Student: The target is a PepSY domain-containing protein from Alphaproteobacteria: MDVDKAIALVSAAGIELTDRRRNGNDDGWSLSFSNGAALEVGDDGKVSASGKGAEAVASLLGLQAKPAGG

The starting nanobody, numbered sequentially, is: QVQLVESGGGLVQAGGSLRLSCAASGSTFDVPISGWYRQAPGKERELVAAINIVGFTAYADSVKGRFTISRDNAKNTVYLQMNSLKPEDTAVYYCNFDGLDLGTDDNPEYSYWGKGTPVTVSS

Tutor: All structures and binding effects here come from computation rather than measurement.

Student: If P32A is the only change, does binding stay the same?

Tutor: No, it is predicted to increase. In CDR1, Pro32 only grazes the target's Leu61 and Gly62, whereas alanine settles against Gly62. This variant becomes the parent, the design that subsequent steps build on.

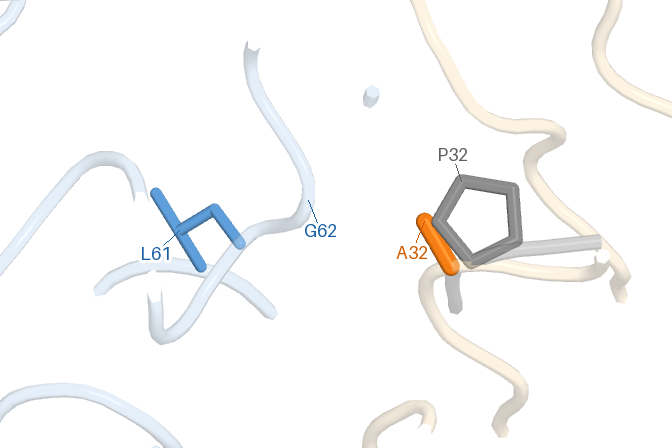
P32A beside target Leu61 and Gly62, with the old side chain gray, the new one orange and target residues blue. Dashes in these pictures mark polar contacts in a single prediction; the description keeps to bonds found in a majority of the models.

Student: Would D98E+G103D beat the parent?

Tutor: Probably not; it falls short and is dropped. In CDR3, Glu98 keeps aspartate's salt bridge to target Lys5, while position 103 has no lasting contact either way. Binder Leu47 leaves target Asp4, but the contacts don't clearly explain the decline.

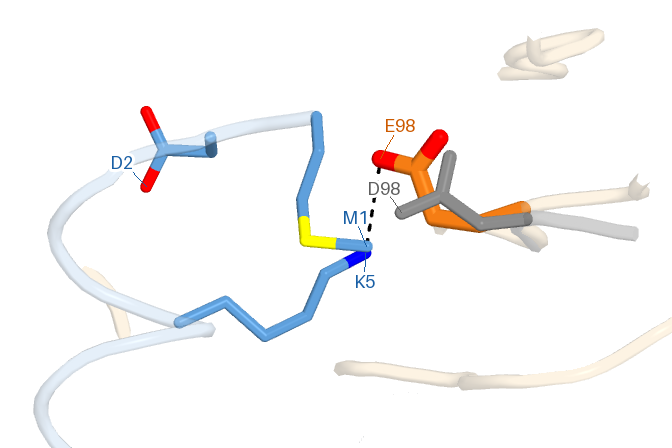
D98E with target Met1, Asp2 and Lys5.

Student: True or false: I33T+I53N outperforms the parent.

Tutor: True, by prediction, and both substitutions stay. Thr33 gives up isoleucine's contact with target Met1 but still touches Lys5, Leu9 and Leu61, and adds a hydrogen bond to Lys5. In CDR2, Asn53 newly brushes target Gly62. Either could be responsible.

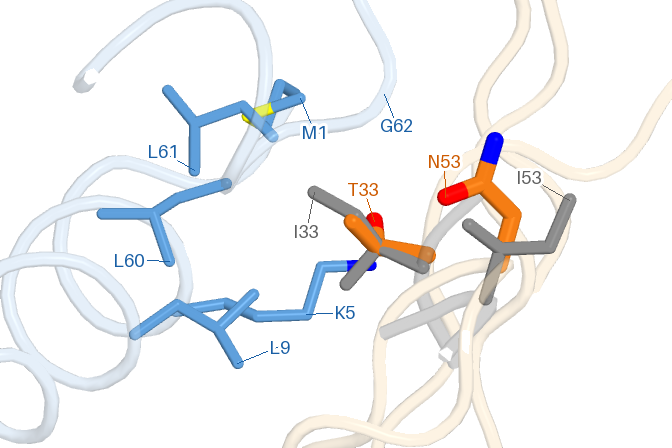
I33T+I53N with target Met1, Lys5, Leu9, Leu61 and Gly62.

Student: With F56L+P108Y, would binding remain the same?

Tutor: No, it is expected to rise, so both carry forward. In CDR2, Leu56 retains the target's Ala12 and Ala13 but loses Leu9 and Leu60. In CDR3, where proline made no steady contact, Tyr108 lies against target Gly45 and Lys46 and hydrogen-bonds to the Asp44 backbone. That new foothold may outweigh the lost packing.

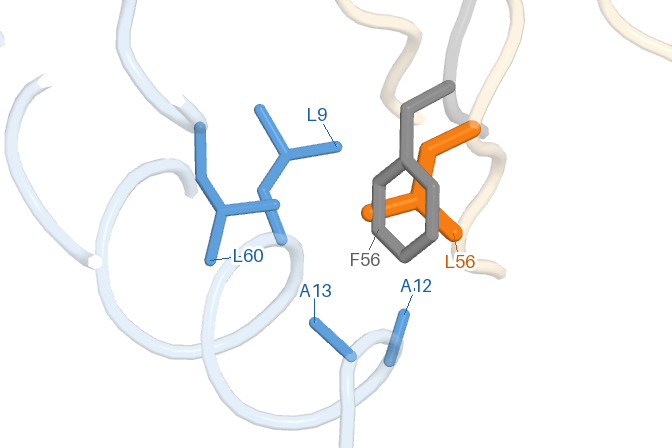
F56L with target Leu9, Ala12, Ala13 and Leu60.

Student: If V54R+D105S were built, would it beat the parent?

Tutor: Probably not; they come out even, and the parent stays. Arg54 adds a hydrogen bond to target Ser59, where valine had no stable contact, and position 105 remains unengaged. The new bond may merely replace one with water.

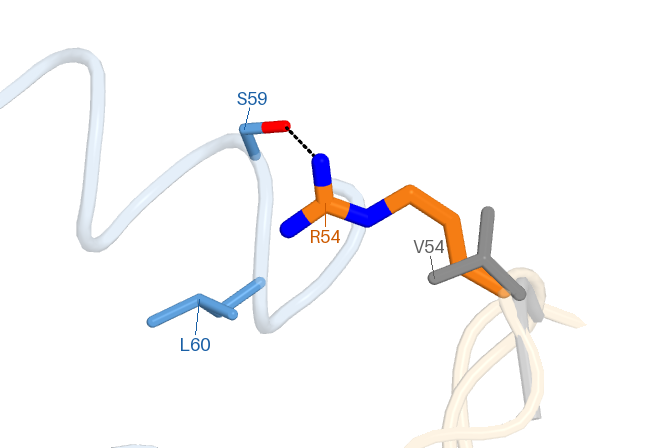
V54R with target Ser59 and Leu60.

Student: True or false: G35P binds better than the parent.

Tutor: False, it is predicted to underperform, so Gly35 stays in CDR1. Proline presses on target Lys5, which glycine only skims, but that lysine loses its hydrogen bond to binder Asn96 and its contact with binder Ala50. The ring may disturb how the lysine sits.

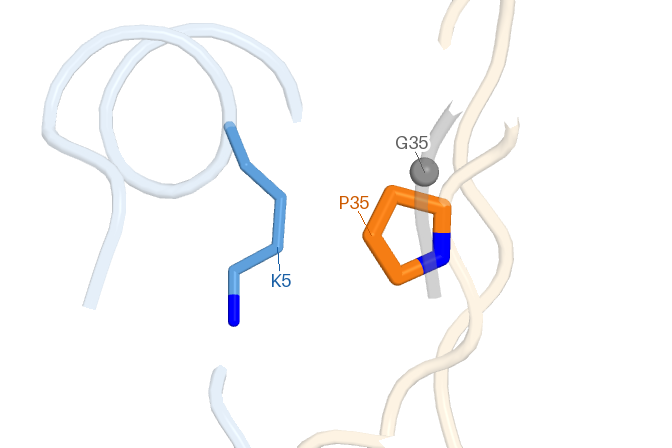
G35P with target Lys5.

Student: Would G99V+D106E+E109L leave binding unchanged?

Tutor: No, modelled binding increases, and all three CDR3 substitutions are kept. Glu109 touched the target only lightly; Leu109 nestles against its Met1, Val47 and Leu63 and forms a backbone hydrogen bond with its Gly45. Glu106 reaches target Lys46 for a salt bridge that the shorter aspartate lacked, while position 99 still has no steady contact. Binder Asn107 also pairs backbones with target Val47, suggesting that the loop now lies along that strand.

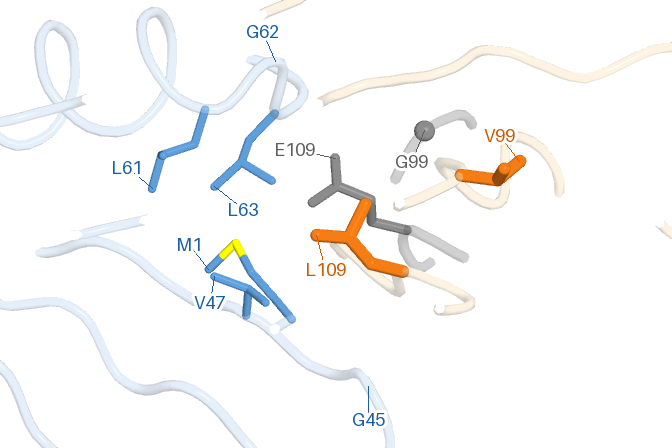
E109L and G99V with target Met1, Gly45, Val47 and Leu63.

Student: Would N96F beat this parent?

Tutor: Probably not; it falls far short and is discarded. Phenylalanine touches target Lys5 but cannot accept the hydrogen bond that Asn96 does. Binder Thr33 and Ala50 lose their hold on Lys5 too, so the bulky ring seems to disrupt the whole arrangement.

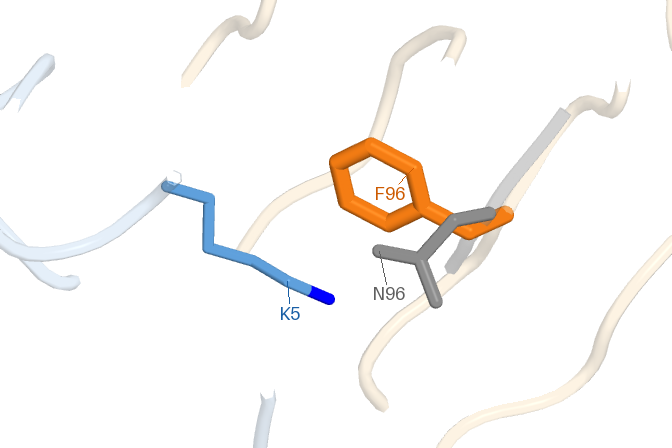
N96F with target Lys5.

Student: True or false: A50W+L102Q outperforms the parent.

Tutor: False, predicted binding is far weaker, and neither is kept. In CDR2, Trp50 adds target Ala8 to alanine's contacts with Lys5 and Leu9, but binder Ala58 loses Leu9. Gln102 drops a faint contact with target Gln64. Crowding against the helix is plausible, though the pair doesn't isolate it.

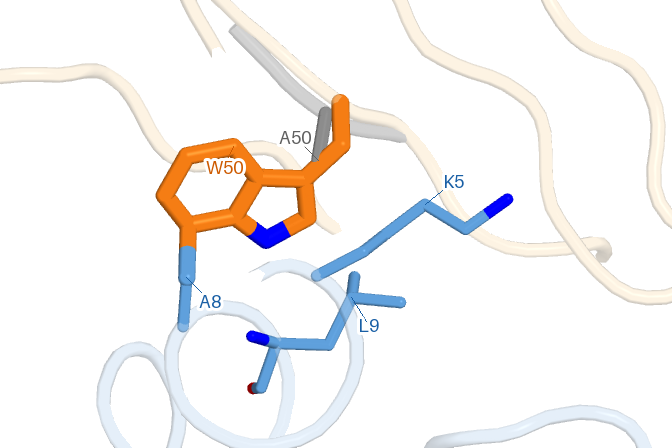
A50W with target Lys5, Ala8 and Leu9.

Student: If S34N were the only difference, would binding remain the same?

Tutor: Yes, about the same in the prediction. Serine and asparagine both just graze target Lys5, so Ser34 stays.

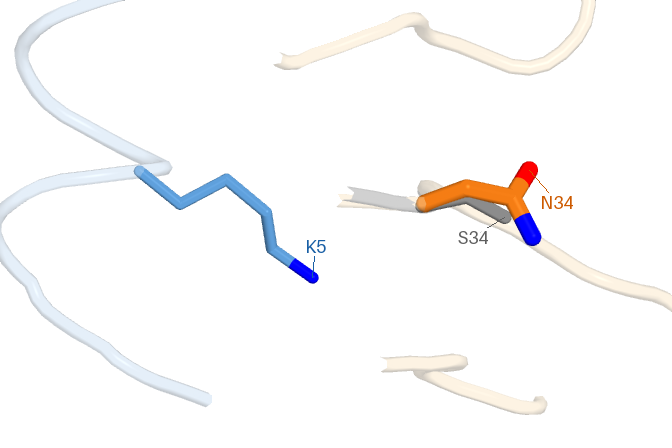
S34N with target Lys5.

Student: Would A58Q+Y108Q bind better than the parent?

Tutor: Probably not; they are level, and the parent stands. Gln58 keeps target Ala8, trades Leu9 for Ala12 and hydrogen-bonds to Ser11. Gln108 replaces tyrosine's packing along target Asp44 to Lys46 with a hydrogen bond to the Asp44 backbone. Gains and losses may cancel.

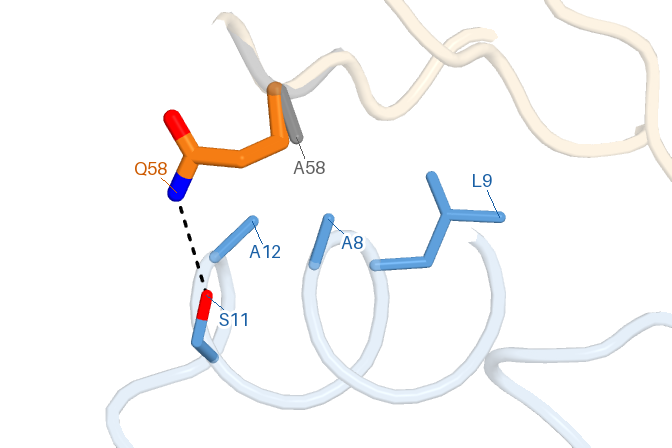
A58Q with target Ala8, Leu9, Ser11 and Ala12.

Student: True or false: D98Q+L100F improves on the parent.

Tutor: False, it is computed to bind far worse and is set aside. Neutral Gln98 reduces the salt bridge with target Lys5 to a hydrogen bond, and both it and binder Leu109 lose target Met1. Position 100 shifts from target Gln64 to Leu63. The missing charge is a likely cause, though Phe100 may contribute.

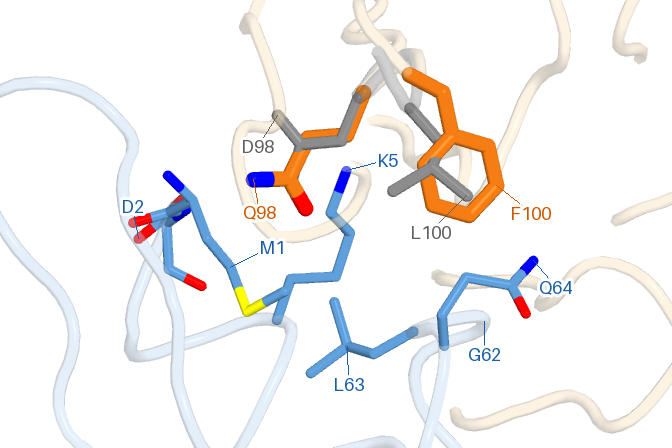
D98Q+L100F with target Met1, Lys5, Leu63 and Gln64.

Student: With T33L+L56I, does binding stay the same?

Tutor: Yes, it is expected to be similar, so the parent remains. Leu33 loses threonine's hydrogen bond to target Lys5 but gains Met1. Ile56 exchanges packing against target Ala12 for glancing contacts with Leu9 and Leu60. Extra nonpolar contact may make up for the lost bond.

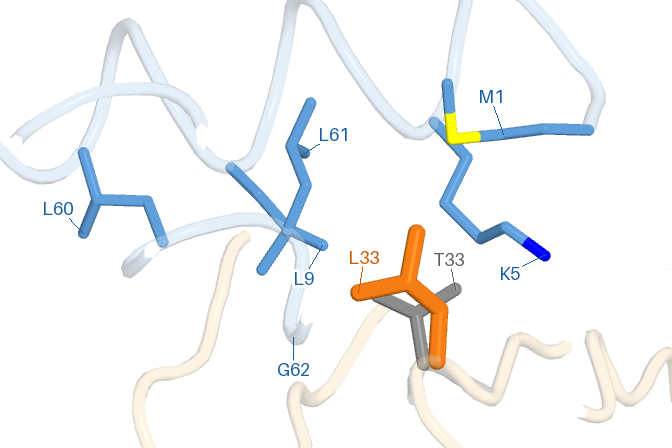
T33L with target Met1, Lys5, Leu9 and Leu61.

Student: Assuming A50H+L102Y were built, would it beat the parent?

Tutor: Probably not; it trails far behind and is dropped. His50 touches target Lys5 but loses Leu9, and binder Thr33 no longer rests against Lys5. Binder positions 100 and 102 both lose touch with target Gln64. Histidine may fit poorly in alanine's space.

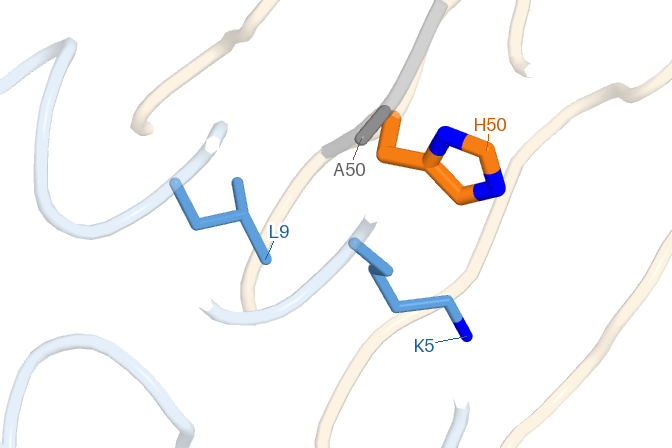
A50H with target Lys5 and Leu9.

Student: True or false: A50V+L109N outperforms the parent.

Tutor: False, it is predicted to do far worse, so neither stays. Val50 keeps alanine's partners, but Asn109 loses leucine's snug contact with target Met1, Val47 and Leu63, along with the backbone bond to Gly45. A polar amide probably suits that greasy patch poorly, although valine may share the blame.

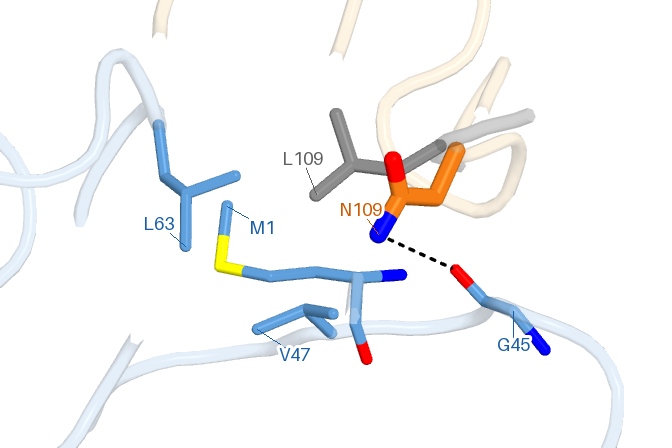
L109N with target Met1, Gly45, Val47 and Leu63.

Student: Would A50K alone leave binding the same?

Tutor: No, predicted binding drops sharply. The variant cannot be placed reliably on the target, so its contacts are unknown. Ala50 sits against target Lys5 and Leu9, where a long, positive side chain could bring both crowding and repulsion.

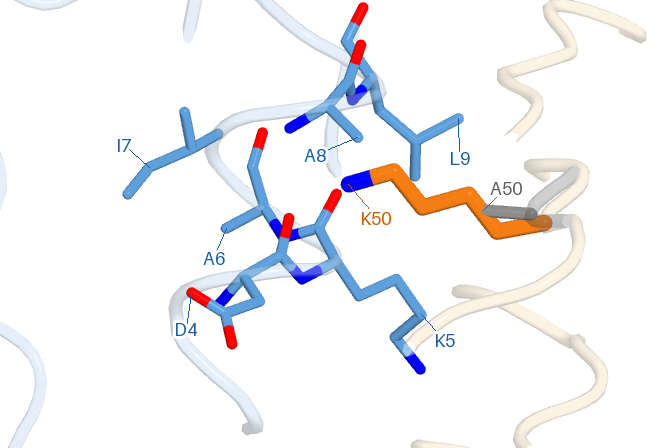
A50K laid onto the parent's pose, with target Asp4 through Leu9.

Student: Which design is best overall?

Tutor: The one carrying P32A+I33T+I53N+F56L+G99V+D106E+P108Y+E109L. It is predicted to bind far better than the start, with a confidently modelled interface: QVQLVESGGGLVQAGGSLRLSCAASGSTFDVATSGWYRQAPGKERELVAAINNVGLTAYADSVKGRFTISRDNAKNTVYLQMNSLKPEDTAVYYCNFDVLDLGTDENYLYSYWGKGTPVTVSS

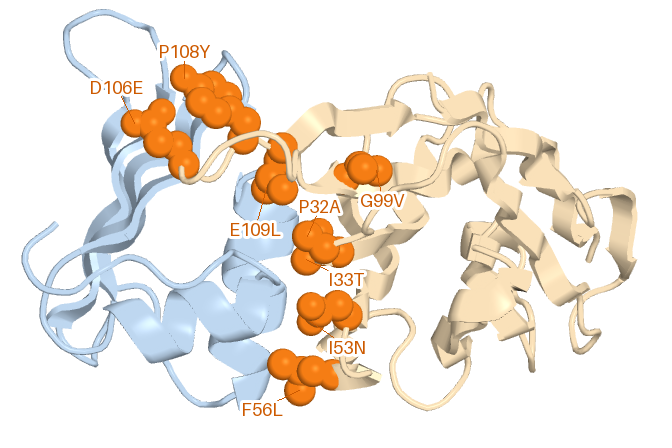
The final complex, with the target pale blue, the binder pale orange and side chains that differ from the start as orange spheres.

Student: So what does this target want from a binder?

Tutor: The predictions favor surrounding its Lys5 with polar partners: Asp98 for a salt bridge and Asn96 for a hydrogen bond. Binder Thr33 adds another bond, though leucine there appears tolerable. Against the same helix, they favor a small Ala50, and binder Tyr37 and Asn52 hydrogen-bond to target Asp2 and the Leu60 backbone, respectively.

They also favor a CDR3 lying along the target's Gly45 to Val47 strand, with hydrophobic Leu109 against target Met1, Val47 and Leu63, acidic Glu106 by target Lys46, and Asn107 and Tyr108 between them. These contacts arise from combined substitutions, so individual credit is uncertain.

In the binder, they argue against proline at 35, an aromatic ring at 96 and lysine at 50. Paired substitutions also caution against other larger residues at 50, losing the charge at 98 and a polar residue at 109. Added contacts seem not to pay when they disturb the arrangement around the target's Lys5.